Changing a minibinder against a DUF1993 domain-containing protein

The target is a DUF1993 domain-containing protein from Pseudomonadota.

Target sequence: MTMSKIARRGIDQMLNALEGVLDKGEKYAKENDIDAAVVTNWRLAPDMLPLTSQVQIASEIAARGLARLARGDIPSFDDLEPSFDAYRARIADVRKIMDGLPADAIDADPDDMVDVPMGDREMTLPRIIFLQNFVLPNVYFHVTAAYLILRNIGVPLGKRDFMAMPN

Starting binder: DDDFDDDEDKYRRKKKEARIKYVKNQLKKAKKRLKKLLKKLKKANKSGGSKKKKKKLRRAIRLTRRFIRQLRWQLRVVEKQ

Modelled complex:
Amino acid sequence: MTMSKIARRGIDQMLNALEGVLDKGEKYAKENDIDAAVVTNWRLAPDMLPLTSQVQIASEIAARGLARLARGDIPSFDDLEPSFDAYRARIADVRKIMDGLPADAIDADPDDMVDVPMGDREMTLPRIIFLQNFVLPNVYFHVTAAYLILRNIGVPLGKRDFMAMPN
Amino acid sequence: DDDFDDDEDKYRRKKKEARIKYVKNQLKKAKKRLKKLLKKLKKANKSGGSKKKKKKLRRAIRLTRRFIRQLRWQLRVVEKQ
């Protein structure tokens, strides 16, 4: 299994999950006369990020992480608007960016070092470790947070919605 | 470039006044929405609206009150920073 296959398959599953839980969240809000702003700004705790930020970070890490592995231009994104339409558009943009990255560039040199900005510092780690231990866990974390926010609101979600296994 | 460490610290470093203004605006909107929902429930009770519609309105009211509590907590946290 190549790095590009591991990365794309894992990230595609999580983006499918994110789209699915967001669709159910939007439907739930509409059916229950709940203001979309309640949902898009909901947090699990006062010091945790709201739904919009969870969606933003999950999608940005996916696109920027793969672009960094491909050694191409690192995409930048405007702040995500707190709406379900904006969430769908951002996820679509991320998929287009990922689809445009060459698999052979991502697969090359798994033991070579990559420099990763970390606040005031820069970490240097093997490319395979960057994918396995930073990119993928961060995507999983923020998609899980989005799922949990929506579940906490009362959206009828289960683990199957998060797993989003392909048929 | 964004780092992959503690994104929540990044968001906390935004200007305190802008964060306070945002939370106060959201609180004002949420209180207005709550009043509208309470009025709708009062009307549904008087006109004998369906059990299902009333249950949905009560759910929306509960969530809006929880949201207002979250905003008040956020305001206290931001003002202390």

Every structure and outcome here is a computed prediction, untested by experiment.

1. What does p.Lys56Arg/p.Gln74Leu do to the starting binder? Prediction: the pair is neutral. In the binder's third helix, Arg56 keeps lysine's hydrogen bond to the target's Glu31 backbone and its contact with Asn32. Leu74 still rests on the target's Arg43 but cannot hydrogen-bond to it, so that bond seems dispensable. The starting design remains the current lead.

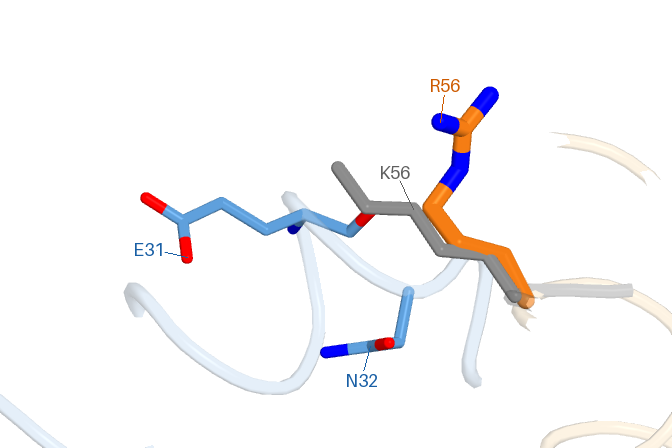
p.Lys56Arg beside the target's Glu31 and Asn32, with the old side chain gray, the new one orange and target residues blue. The close-ups each come from a single predicted structure, whose polar contacts are dashed; a bond that most other predictions lack is treated as absent in the text.

2. How does p.Arg33Ala/p.Leu63Glu fare? Prediction: this mutant is strongly deleterious. Ala33, in the second helix, gives up a salt bridge and a backbone hydrogen bond to the target's Asp33. In the third helix, Leu63 sits against the target's Ile34, Trp42 and Ile153, whereas Glu63 keeps only Ile34. A charge probably suits this greasy patch poorly, though either change could be responsible.

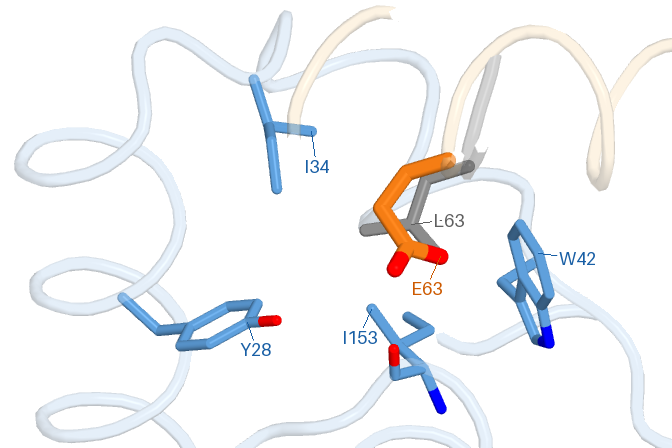
p.Leu63Glu with the target's Tyr28, Ile34, Trp42 and Ile153.

3. What about p.Leu63Ile/p.Gln70Trp? Prediction: the effect is strongly deleterious. Ile63 keeps all of leucine's partners. Further along the helix, Trp70 lies against the target's Trp42, Ala45 and Pro46 but loses glutamine's hydrogen bond to the Arg43 backbone. That makes position 70 the likelier culprit, although it is not tested alone.

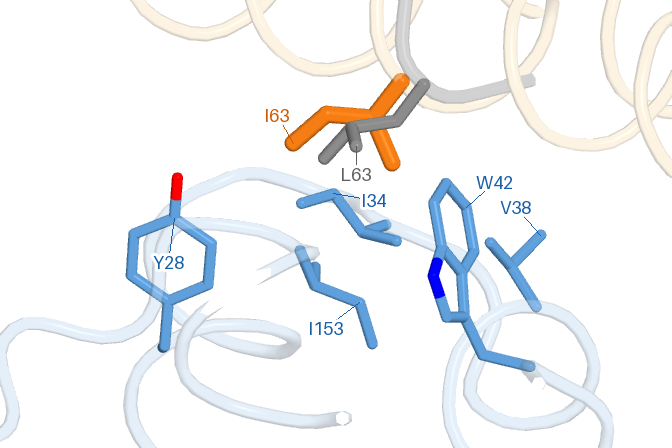
p.Leu63Ile with the target's Ile34, Val38, Trp42 and Ile153.

4. What follows from p.Asp7Ser/p.Phe67Leu? Prediction: the pair is strongly deleterious. In the current lead, Asp7 of the first helix touches the target's Leu49, and Phe67 of the third covers Val38, Asn41 and Trp42. The mutant cannot be placed reliably on the target, so there are no new contacts to interpret.

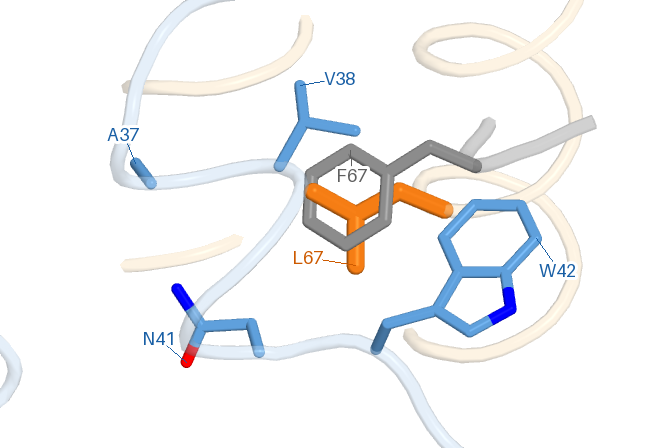
p.Phe67Leu with the target's Ala37, Val38, Asn41 and Trp42.

5. How does p.Arg12Leu/p.Arg59Ser compare? Prediction: it is deleterious. Arg12 only grazes the target's Asp47, while Arg59 hydrogen-bonds to Asn32, and neither replacement holds a contact. Serine is probably too short to reach. The binder also shifts, losing contacts with the target's Arg64 and Leu49.

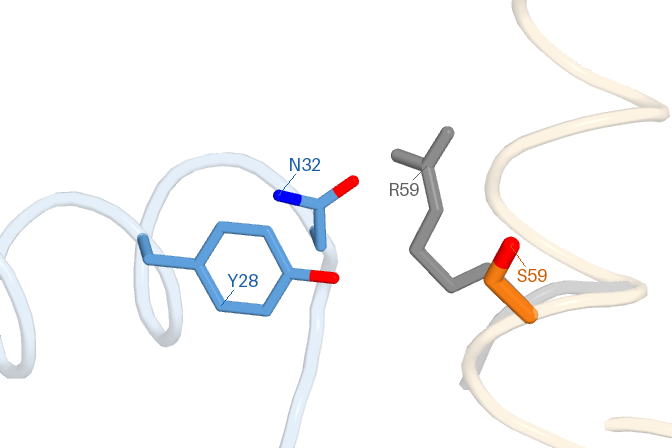
p.Arg59Ser near the target's Tyr28 and Asn32.

6. What happens with p.Phe4Ile/p.Tyr22His/p.Ala60Ser? Prediction: the combination is neutral. Ile4, in the N-terminal loop, loses phenylalanine's packing on the target's Ile61, Val116 and Phe130, and His22 loses tyrosine's hydrogen bond to Asn41. New hydrogen bonds may compensate: Ser60 reaches the target's Asp33 backbone, and the binder's Gln26 takes over at Asn41.

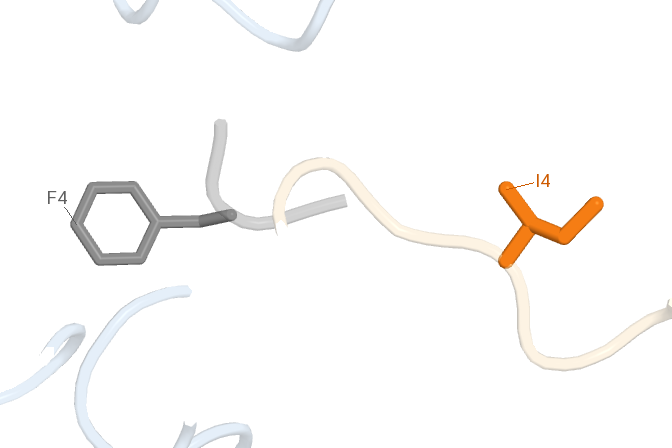
p.Phe4Ile, with the old binder laid onto the new pose and no target residue close enough to draw.

7. What is the effect of p.Asp7Asn/p.Glu8Lys/p.Gln70Asn? Prediction: these changes are deleterious together. The binder shifts, its positions 7 and 11 leave the target's Leu49, and Lys8 makes no lasting contact. Asn70 keeps the hydrogen bond to the target's Arg43 backbone but, one carbon shorter than glutamine, no longer lies against Trp42.

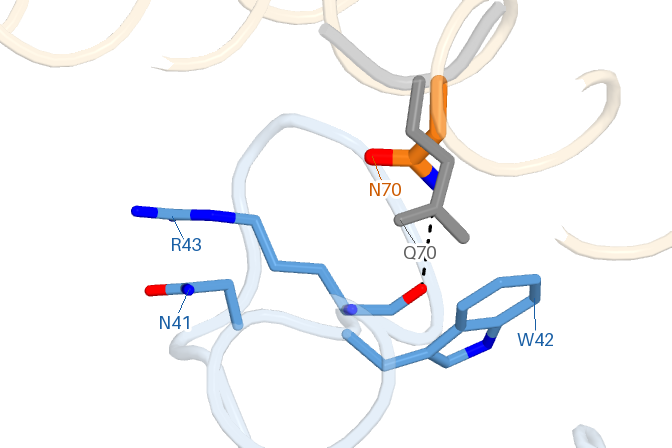
p.Gln70Asn beside the target's Asn41, Trp42 and Arg43.

8. Where does p.Glu8Gln/p.Phe67Leu leave the design? Prediction: the result is strongly deleterious. Again, no dependable binding position emerges. Glu8 only brushes the target's Asp47 in the current lead, and p.Phe67Leu is shared with mutant 4. This suggests that leucine cannot replace the flat ring against the target's Val38, Asn41 and Trp42.

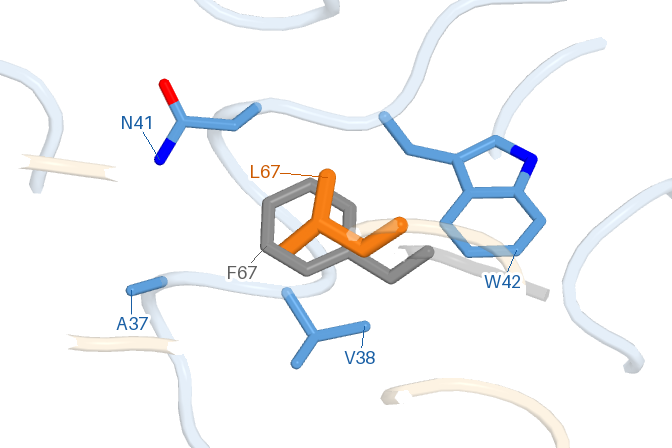
p.Phe67Leu near the target's Ala37, Val38, Asn41 and Trp42.

9. What does p.Tyr11Glu/p.Val77Tyr do? Prediction: the pair is beneficial. Glu11, in the first helix, keeps tyrosine's contact with the target's Leu49 and adds a salt bridge to Arg43. Near the end of the third helix, Val77 hardly reaches the target's Pro46, while the larger Tyr77 packs against Asp47. Either gain could matter, and this mutant becomes the current lead.

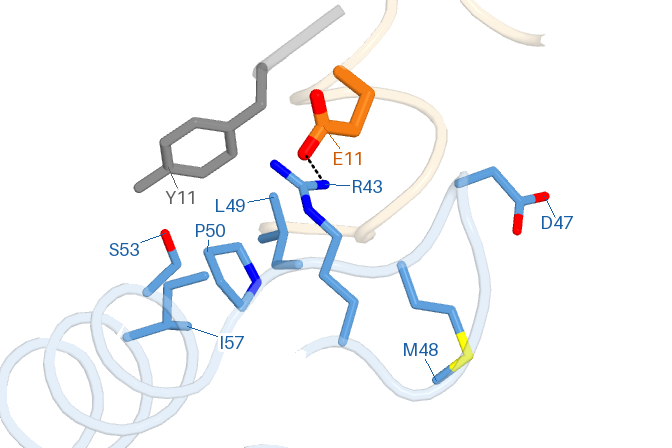
p.Tyr11Glu among target residues including Arg43, Asp47, Met48 and Leu49.

10. How about p.Thr64Gln/p.Phe67Tyr? Prediction: the outcome is neutral. Gln64 just brushes the target's Val38, where threonine has no firm contact. Tyr67 preserves the ring's packing and hydrogen-bonds to the target's Asn41, but the binder's Tyr22 loses its own bond there, perhaps an even trade. Neither change is kept.

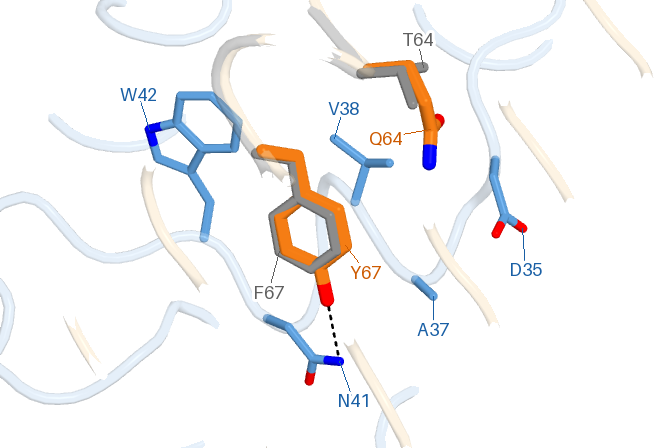
p.Phe67Tyr and p.Thr64Gln with the target's Asp35, Val38, Asn41 and Trp42.

11. What comes of p.Arg19Ser/p.Leu37Pro/p.Leu63Ser? Prediction: the trio is strongly deleterious. Positions 19 and 37 have little or no target contact before or after, but proline may disrupt the second helix. Small, polar Ser63 keeps the target's Ile34 and loses Trp42 and Ile153, just as glutamate does.

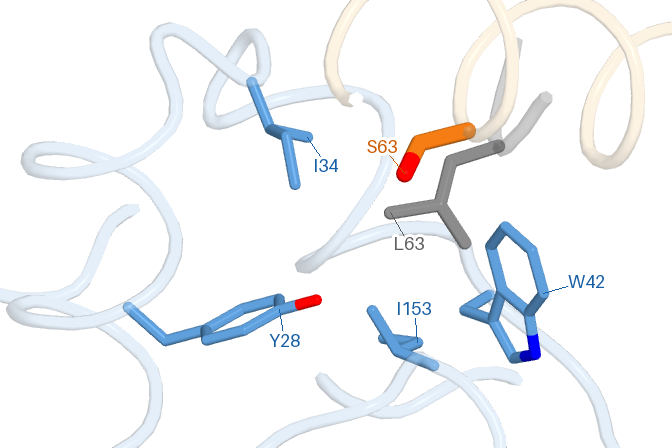
p.Leu63Ser with the target's Tyr28, Ile34, Trp42 and Ile153.

12. How does p.Asp7Asn/p.Gln26Leu/p.Thr64Gln perform? Prediction: this mutant is beneficial. Leu26, in the second helix, settles against the target's Asn41, which glutamine only skims, and Gln64 lightly touches Asp35 and Val38. Yet Asn7 loses aspartate's contacts with the target's Met48, Leu49 and Gln54, so contacts explain the gain only partly. A likely repulsion between the binder's Glu8 and the target's Asp47 also disappears. All three changes enter the current lead.

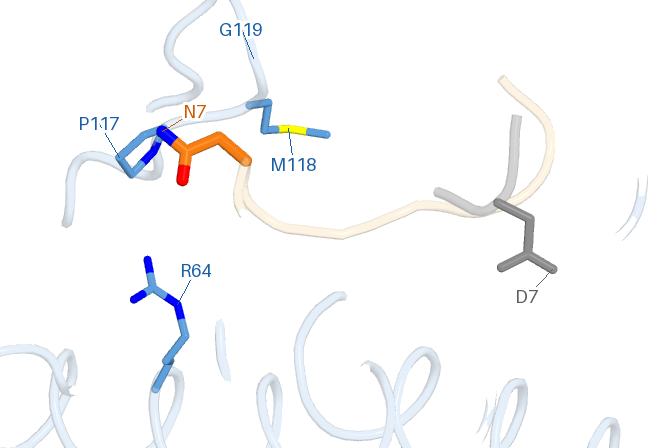
p.Asp7Asn near the target's Arg64, Pro117, Met118 and Gly119, with the old binder laid onto the new pose.

13. What does p.Arg13Asn/p.Phe67Ala bring? Prediction: it is deleterious. Asn13 gives up only a glancing contact with the target's Gly119. Phe67 spans the target's Ala37, Val38, Asn41 and Trp42, whereas alanine's methyl group reaches just Val38, probably the greater loss.

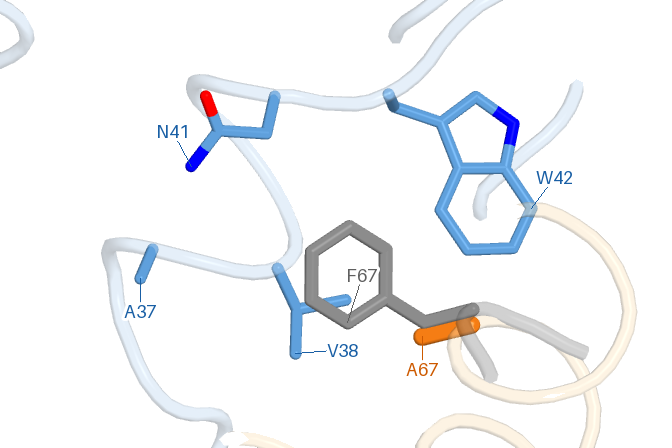
p.Phe67Ala with the target's Ala37, Val38, Asn41 and Trp42.

14. What about p.Glu8Asp/p.Asp9Glu/p.Leu57Met? Prediction: the set is neutral. The two first-helix positions stay acidic and out of steady contact, and Met57 loses only leucine's faint touch on the target's Asp33. Conservative swaps outside the main interface seem to matter little.

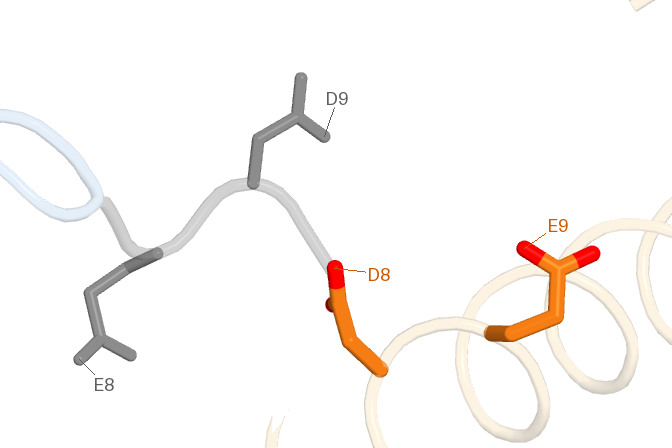
p.Glu8Asp and p.Asp9Glu, with the old binder laid onto the new pose and no target residue near enough to draw.

15. How does p.Phe4Leu/p.Arg13Lys/p.Phe67Ala turn out? Prediction: the combination is strongly deleterious. Ala67 again keeps only the target's Val38, and Lys13 makes no stable contact. Leu4 scarcely reaches the target's Met118, on which Phe4 now rests. That may explain the larger drop than in mutant 13, though mutant 6 tolerates losing this ring in an earlier background.

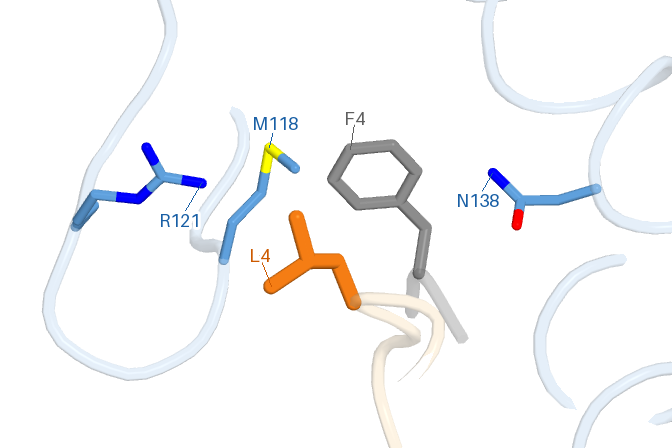
p.Phe4Leu near the target's Met118, Arg121 and Asn138.

16. What happens with p.Leu63Ile/p.Gln74Thr? Prediction: the pair is beneficial. Ile63 holds the target's Ile34, Trp42 and Ile153 but lets go of Val38, and Thr74 touches Arg43 without glutamine's hydrogen bond. The gain may be indirect, since the binder's Arg33 adds a salt bridge to the target's Asp35 and Gln70 now packs on Arg43. This is the new current lead, which points further to Trp70 as the problem in mutant 3.

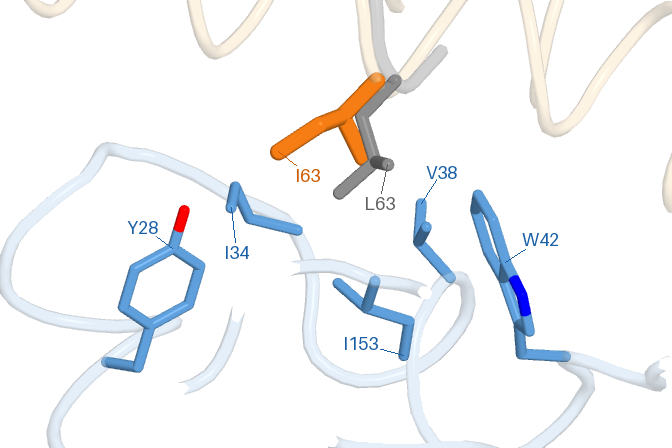
p.Leu63Ile among the target's Tyr28, Ile34, Val38, Trp42 and Ile153.

17. What is the effect of p.Lys40Arg/p.Ile63Gly? Prediction: the mutant is strongly deleterious. Arg40 preserves lysine's salt bridge to the target's Asp33. Gly63, with no side chain, abandons the target's Ile34 and Ile153 and barely meets Trp42. It may also loosen the helix, making it the likelier cause.

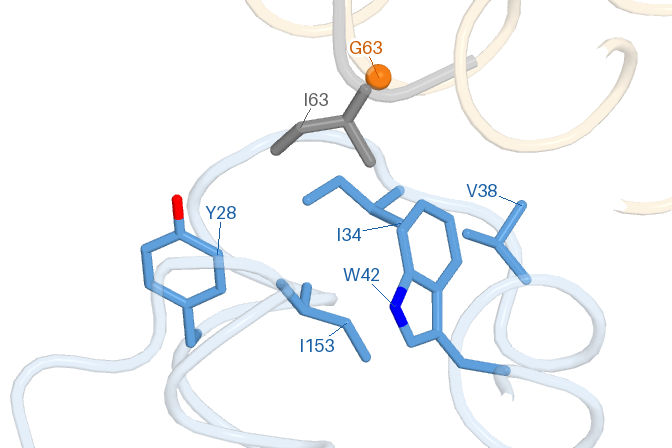
p.Ile63Gly with the target's Ile34, Val38, Trp42 and Ile153.

The best design overall is mutant 16, carrying p.Asp7Asn/p.Tyr11Glu/p.Gln26Leu/p.Leu63Ile/p.Thr64Gln/p.Gln74Thr/p.Val77Tyr. It is predicted to be far better than the start, with a confidently modelled interface.

Final binder: DDDFDDNEDKERRKKKEARIKYVKNLLKKAKKRLKKLLKKLKKANKSGGSKKKKKKLRRAIRIQRRFIRQLRWTLRYVEKQ

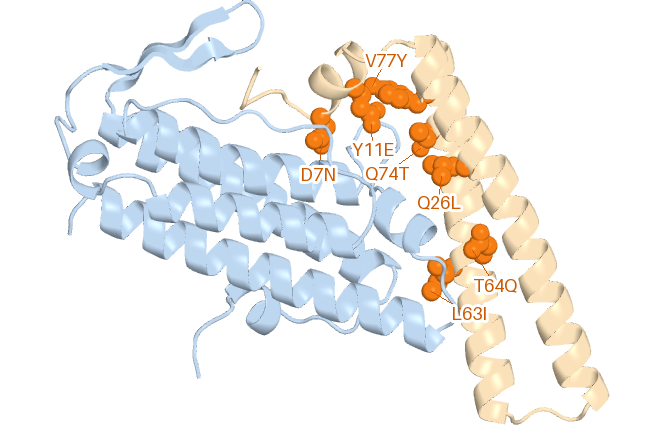
The whole final complex, with the target pale blue, the binder pale orange and side chains that differ from the start as orange spheres.

What does this target want? The predictions favor a third helix that covers the surface around the target's Trp42. That means leucine or isoleucine at binder position 63, phenylalanine or tyrosine at 67, and glutamine at 70, which both packs on Trp42 and bonds to the Arg43 backbone.

Around this core, they favor basic residues at binder positions 33 and 40 facing the target's Asp33, and Arg59 reaching Asn32. Binder Arg66, never varied, contacts the target's Trp42 and Asn152. Glu11 paired with the target's Arg43, Leu26 against Asn41 and Tyr77 over Pro46 and Asp47 all arrive in beneficial mutants, though none is tested alone.

The predictions disfavor mutants with glutamate, serine or glycine at binder position 63, leucine or alanine at 67, or tryptophan or asparagine at 70.